Editing a minibinder against an Arm DNA-binding domain-containing protein

The target is an Arm DNA-binding domain-containing protein from Bacteroidaceae.

Target sequence: MKTNRSTFSILFYPNTSKIKKSGACPIVGRITVDGKNTTFSTGLEIMPDDWDNQTGTAKGQSKESVTINKQIEKLRNEISSHYNNMVQ

Starting binder: NEEEKQKEKDEELMEDLKEYEKRYEKQAKKVKKGLFTRQELFLLGLAFMTERANHIRQAKKTKNPAVRRKMIKLAKILKPVIKEILRQLQ

Co-folded model of the target and the binder:
């Protein structure tokens, strides 16, 4: 039986329900803590075809994709830091 | 053209920012009234701290003065809400 430790995860994905005129979708973050979640706005957007659903990141090595992926990792680190501080 | 594309992009962004403002004000009222469980406050605090930091970062990069002012306003709205959430979580 696994331990009863609190769980914490973050998932990023483009919200295809809100396609902009350019065809880009806003990237949304979902925080899940102990089976409950909330979403937050990242302020980023991406063409859905440029998103890799398996990795939860932007595809390829373009400047745009690298920038988006750097920002996503920055957000992930910030949220993890806040989570760790708040559970103290 | 590029100028028209940027203008349309800014208009869409302003509509998004107005929607965020309405949501923040509604949720701030609920926080003040004590209507969230502790777990809900915890999640909301994480989300709001992230969104505030995003608005500040984007305001520094944005060349459109109206968009920048709106992003700064959102960050200012969120600051006291986050403080109250953290106070309730103590």
């Amino acid at each position: 039986m696994k331990t009863n430790r609190s769980t914490f995860s973050i998932l990023f994905y483009p919200n295809t329900s809100k396609i902009k005129k350019s065809g880009a979708c806003p990237i949304v973050g979902r925080i899940t803590v102990d089976g409950k979640n909330t979403t937050f706005s990242t302020g980023l957007e991406i063409m859905p075809d440029d998103w890799d659903n398996q990795t939860g990141t932007a595809k390829g090595q373009s400047k745009e994709s690298v920038t988006i992926n750097k920002q996503i990792e920055k957000l992930r680190n910030e949220i993890s830091s806040h989570y760790n501080n708040m559970v103290q | 053209n590029e100028e028209e594309k940027q203008k349309e992009k800014d208009e869409e962004l302003m509509e998004d920012l107005k929607e965020y403002e309405k949501r923040y004000e509604k949720q701030a009222k609920k926080v003040k009234k004590g209507l969230f469980t502790r777990q809900e406050l915890f999640l909301l605090g994480l989300a709001f701290m992230t969104e505030r930091a995003n608005h500040i970062r984007q305001a520094k990069k944005t060349k459109n003065p109206a968009v920048r002012r709106k992003m700064i306003k959102l960050a200012k709205i969120l600051k006291p809400v986050i403080k109250e959430i953290l106070r309730q979580l103590q």

Every structure and change in binding described here is a prediction, not a measurement.

1. The predicted interaction between the target and the Q39E mutant is essentially unaffected. Q39, in the binder's second helix, hydrogen-bonds to the backbone of target V33 and rests against target K36. Glutamate gives up that hydrogen bond for a salt bridge with K36, apparently an even trade. The starting design remains the baseline.

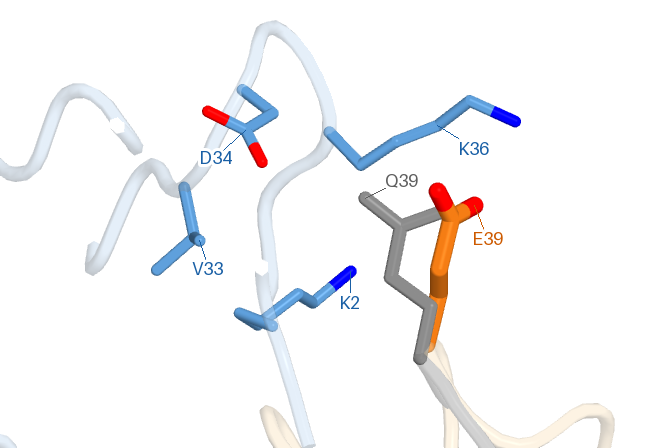
Q39E beside target V33, D34 and K36, with the old side chain gray, the new one orange and target residues blue. Here and below, any dashes link polar atoms that lie close in one sampled model; the discussion ignores those that don't recur across predictions.

2. T50W: a much worse binder, by prediction. T50, further along helix 2, sits against target F40 and I79. Tryptophan keeps both, reaches target T42 and L75, and hydrogen-bonds to E78. But in helix 1, binder K9 loses its salt bridge with target E45 and binder Y20 its hydrogen bond to target S41. The large ring probably fits only by shifting the binder, so the added contacts mislead.

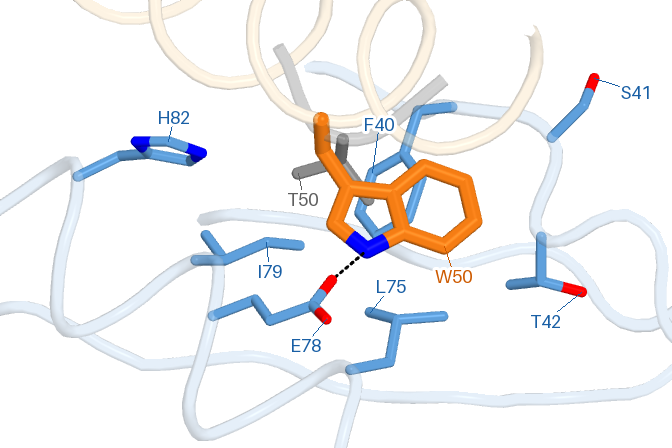
T50W among target F40, T42, L75, E78 and I79.

3. Consider A53H. Relative to the baseline, the predicted affinity is neither raised nor lowered. A53, in helix 2, only grazes target E78, and histidine is long enough to hydrogen-bond to it. Binder R57 meanwhile loses contact with target K74. There seems to be room for a larger side chain, but the new bond brings no net gain and the edit is dropped.

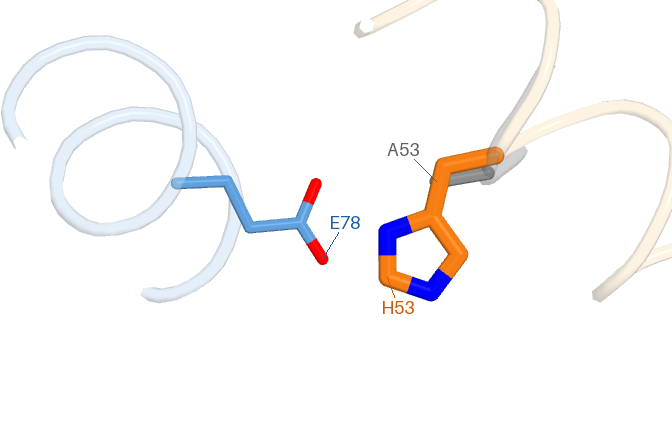
A53H next to target E78.

4. With M49V, the modelled interaction suffers. M49, in helix 2, lies across H82 and M86, a turn apart on a target helix. Valine keeps H82 but loses M86, and the K9 salt bridge and the contact of R57 with target K74 also go. A short, branched side chain probably covers this surface less well than flexible methionine.

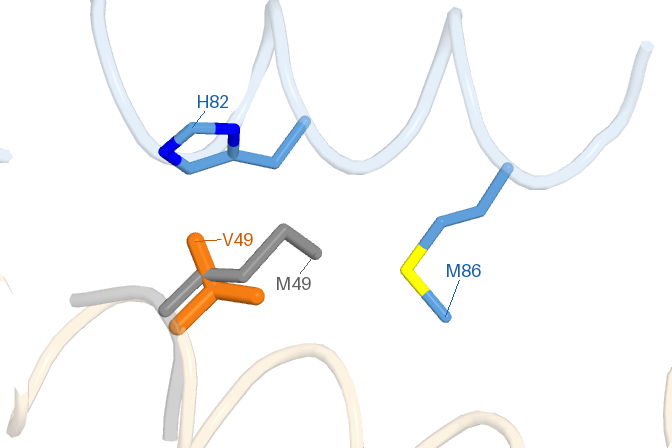
M49V with target H82 and M86.

5. E51D, N54E and Q58L together: a far worse predicted binder. In the baseline, these helix 2 residues face a target strand and the loop after it. E51 touches F40 and hydrogen-bonds to the S41 backbone, N54 bonds to the backbone of S41 and T42, and Q58 brushes G43. The mutant cannot be placed reliably on the target, so its contacts are unknown. Shortening E51 and removing the amide of N54 could each spoil the backbone bonds, but no edit can be singled out.

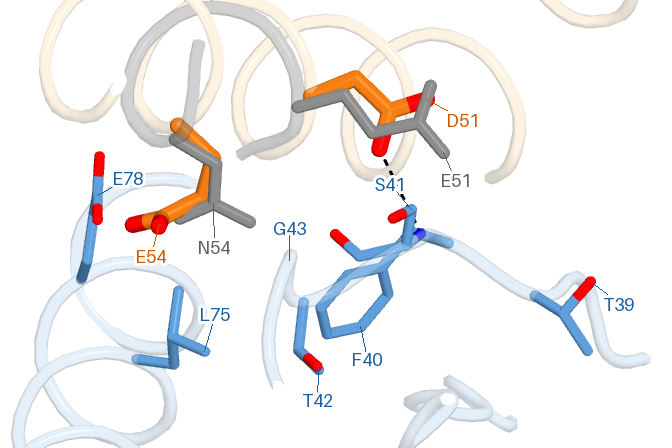
E51D and N54E near target F40, S41, T42 and G43.

6. Take L46Y. The computed affinity falls far below the baseline's. L46, in the middle of helix 2, nestles between target I31, on a strand, and H82, Y83 and M86, on the helix. With tyrosine there is no trustworthy model of the complex. I infer that this largely hydrophobic pocket, which suits leucine, cannot accommodate a long, rigid ring tipped with a hydroxyl.

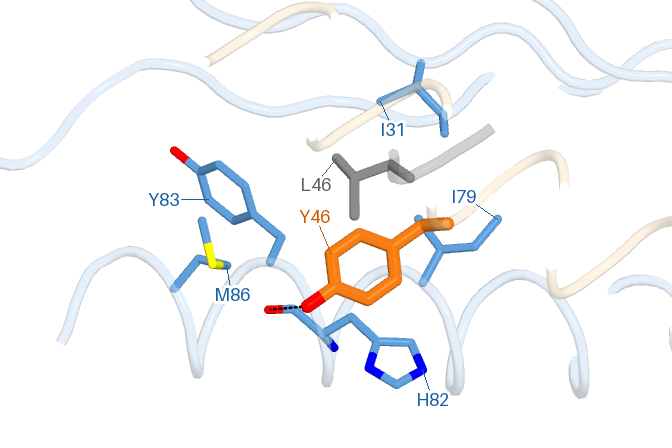
L46Y with target I31, H82, Y83 and M86.

7. The predicted interaction of the F42N mutant with the target suffers. F42, a turn before L46, covers target V33, Y83, M86 and V87. Asparagine retains only M86, and binder M49 and L86 both lose their contact with that methionine. Binder L43 picks up target I31, but a small polar amide is probably a poor substitute for a ring over so hydrophobic a patch.

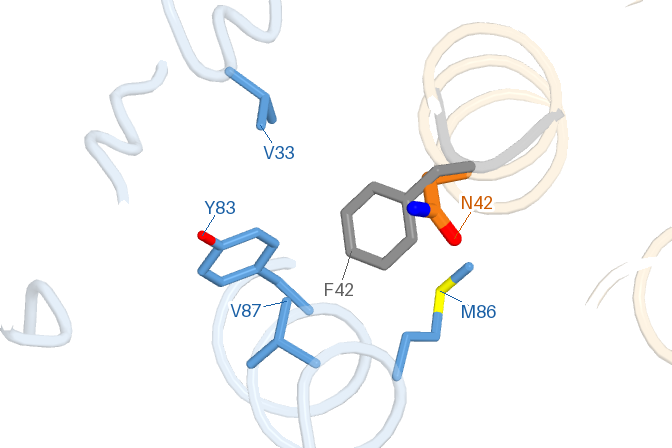
F42N against target V33, Y83, M86 and V87.

8. E12D, D16Q and R57I together: a much worse binder in the prediction. In helix 1, D12 keeps the hold E12 had on target K21 and adds contacts with K20 and the S22 backbone, while Q16 replaces a salt bridge to target K20 with a hydrogen bond. In helix 2, I57 loses the arginine's salt bridge with target E78 and makes no lasting contact. The K9 salt bridge goes too. Lost charge pairing is a plausible cause, though the edits cannot be separated.

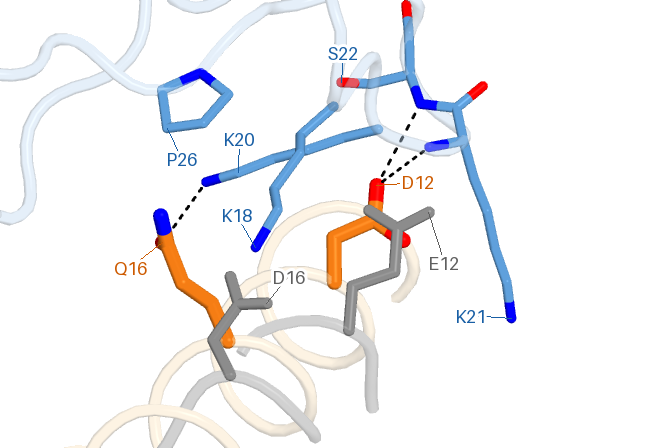
E12D and D16Q beside target K20, K21 and S22.

9. Consider Q39L. Against the baseline, the predicted affinity is raised. Leucine forfeits the glutamine's hydrogen bond and instead leans on target V33 and K36, while binder L43 gains target I31. Since glutamate made no difference here, the site seems to reward nonpolar contact with the valine and the lysine's hydrocarbon stem more than a polar bond. The K9 salt bridge and the contact of R57 with target K74 disappear again, which suggests neither is essential. This mutant becomes the baseline.

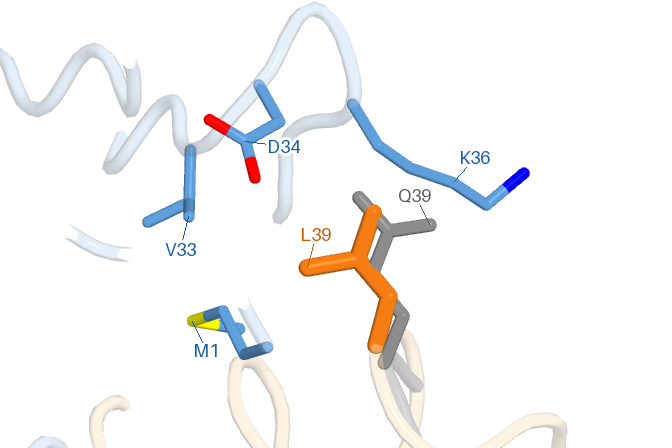
Q39L with target V33 and K36.

10. The modelled interaction between the target and the M49K mutant suffers badly. Lysine loses the methionine's contact with target H82 and only skims M86. In helix 1, E12 no longer lies against target K21, and Y20 loses its hydrogen bond to target S41. Lysine has the reach that valine lacked, so length is not enough; its charge is probably unwelcome on this surface.

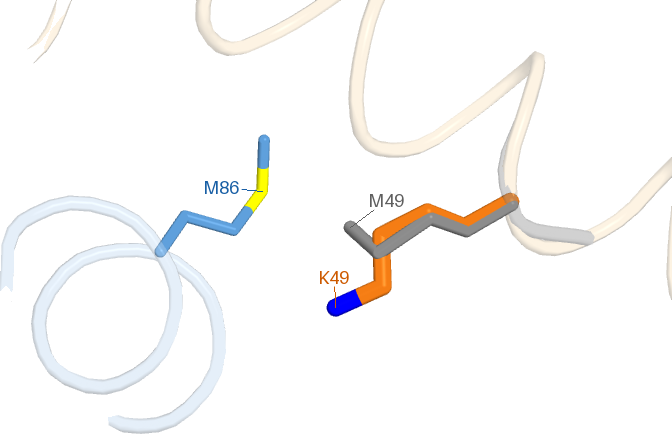
M49K near target M86, with the old binder laid onto the new pose.

11. K61A: no appreciable change in predicted binding. K61, late in helix 2, is only just within reach of target Q71, and alanine makes no persistent contact. The K9 salt bridge with target E45 returns without evident benefit. Position 61 looks peripheral, and the baseline stays as it is.

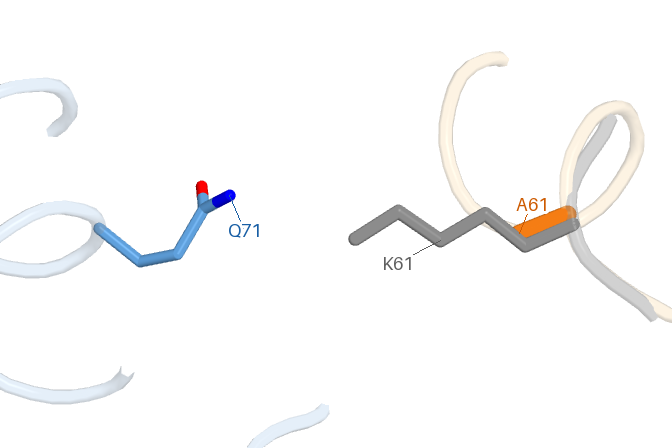
K61A near target Q71.

12. Now take G45A, A53E and K73I together. The computed affinity rises above the baseline's. In helix 2, A45 adds a methyl group against target M86, where glycine had no stable contact, and alanine also generally favors a helix. E53 lies against target H82 and hydrogen-bonds to it, although it brings a negative charge close to target E78. Position 73, in helix 3, stays off the interface with either residue. The new contacts could explain the gain, but no edit is tested alone. All three join Q39L in the baseline.

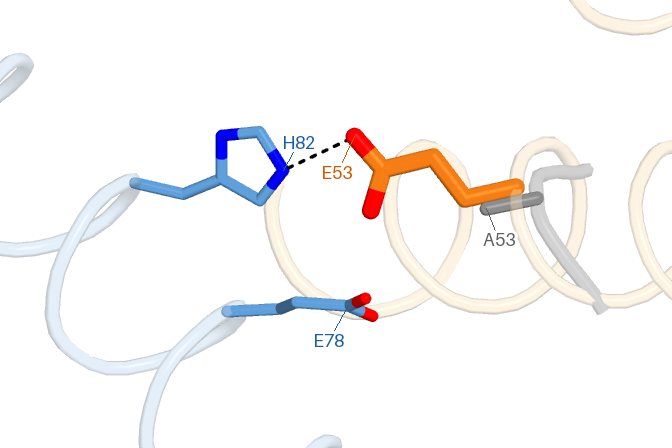
A53E with target E78 and H82.

13. With L46M, T50I and R57A combined, the predicted interaction suffers. M46 keeps target H82 and gains I79, but lets go of I31, Y83 and M86. I50 adds target L75 to the threonine's contacts, and A57 loses the salt bridge with target E78. Binder F42 also trades target V33 and V87 for H82, and D16 loses its salt bridge with target K20. The hydrophobic core appears to seat differently, though the cost cannot be assigned to one edit.

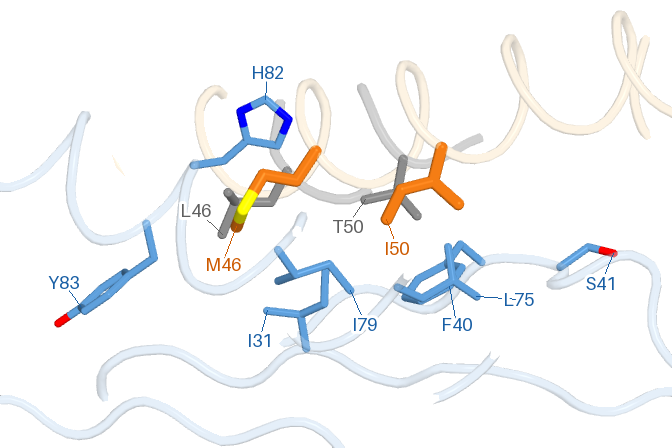
L46M and T50I among target I31, F40, L75, I79, H82 and Y83.

14. F42D, E53L and N54M together: a far worse binder, as modelled. Like asparagine before it, D42 keeps only target M86, and it now puts a charge by the hydrophobic patch. L53 loses the hydrogen bond to target H82 and hardly reaches E78. M54 exchanges a hydrogen bond to the target T42 backbone for nonpolar contact with T42 and L75. Given F42N, losing the ring is probably part of the cost, but the other edits may contribute.

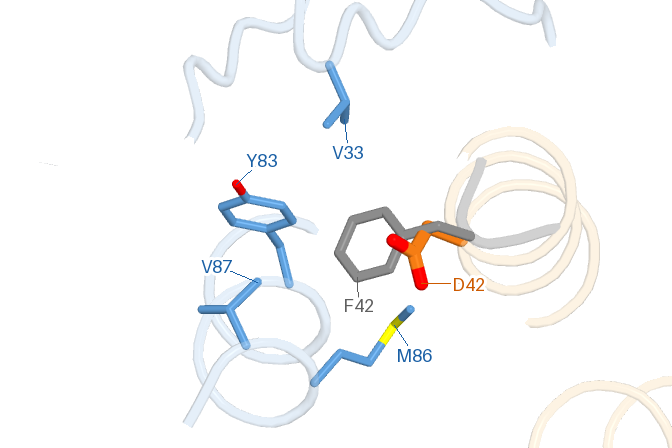
F42D against target V33, Y83, M86 and V87.

15. Consider M49F. The predicted affinity is lower than the baseline's. In this baseline M49 rests on target H82 alone, and phenylalanine does the same, but binder E53 loses its close fit against that histidine. The contacts explain little beyond that, although a rigid ring may crowd the site. Valine, lysine and phenylalanine all fall short, which suggests a preference for a flexible, uncharged chain.

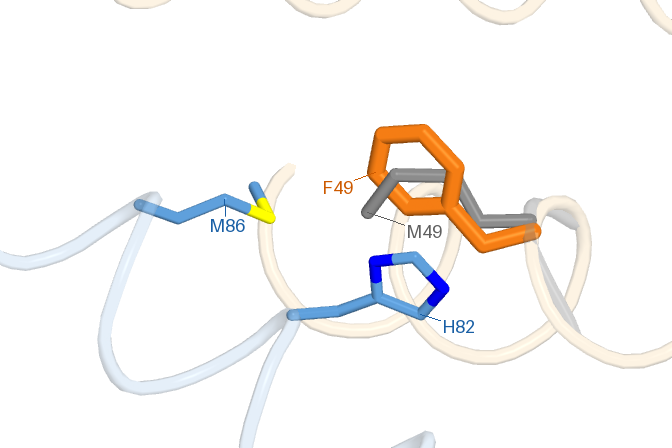
M49F with target H82 and M86.

16. The computed interaction between the target and the mutant carrying R23V, E40F and L86I suffers greatly. E40, in helix 2, forms a salt bridge with target K36, whereas phenylalanine merely brushes target N37 and T38. R23 in helix 1 and L86 in helix 3 have marginal contacts with target S41 and M86, respectively, which their replacements lose. E53 again loosens against target H82. The salt bridge is the clearest casualty, but these changes do not fully explain so large a drop.

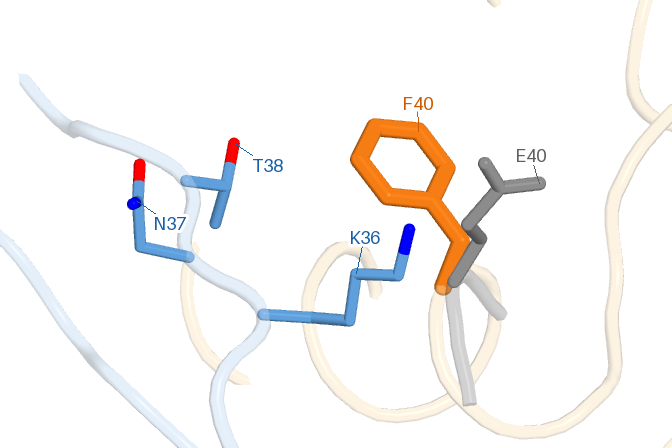
E40F beside target K36, N37 and T38.

17. L46A: a worse predicted binder. Alanine keeps only target Y83, giving up I31, H82 and M86, and binder F42 loses target V33. Binder L43, L86 and R23 gain contacts with target Y83, M86 and S41, respectively, without making up the difference. Alanine presumably underfills the pocket that tyrosine seemed to overfill, and the edit is not kept.

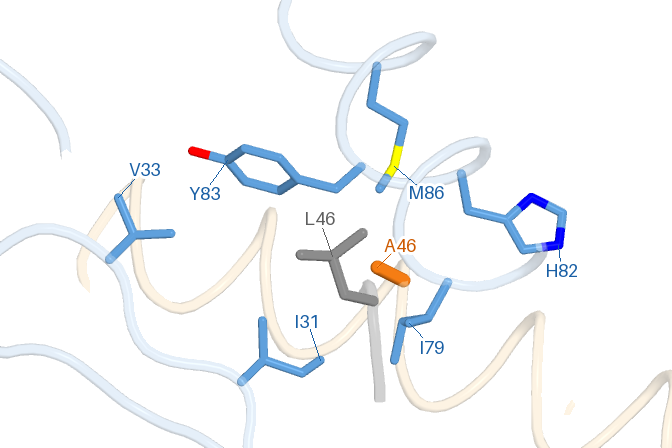
L46A with target I31, V33, H82, Y83 and M86.

The best design is mutant 12, which carries Q39L, G45A, A53E and K73I. It is predicted to bind far better than the starting design, and its interface is modelled with confidence.

Final binder: NEEEKQKEKDEELMEDLKEYEKRYEKQAKKVKKGLFTRLELFLLALAFMTERENHIRQAKKTKNPAVRRKMIILAKILKPVIKEILRQLQ

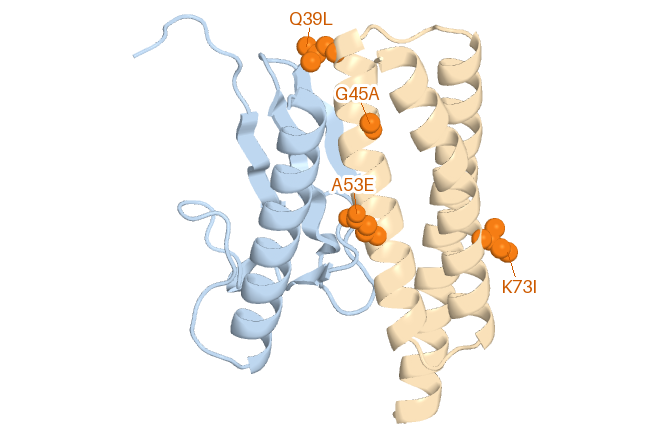
The final complex, with the target pale blue, the binder pale orange and the side chains that differ from the start as orange spheres.

The predictions favor a binder whose second helix lays closely fitted nonpolar side chains between the target's strands and its helix. Binder F42 covers target V33, Y83, M86 and V87, L46 fills the pocket by I31 and H82, and L43 lies along the strands. Leucine at 39 extends this surface to target V33 and K36, and is the only gain traced to a single edit. Position 49 does best with methionine against target H82, and position 50 with a compact threonine against target F40 and I79. A45 and E53 add contacts with target M86 and H82, but are supported only as a group with I73.

Around that core, the favored design keeps binder E51 and N54 hydrogen-bonded to the target backbone at S41 and T42, and E12 to the backbone at K21. Binder D16, E40 and R57 pair with target K20, K36 and E78, respectively. These polar positions were changed only in combinations, so their individual worth is uncertain. The predictions argue against aromatic rings at 46, 49 and 50, shorter side chains at 46 and 49, small polar residues at 42 and lysine at 49. They also give little reason to chase an extra hydrogen bond or salt bridge at the rim ahead of a good fit in the core.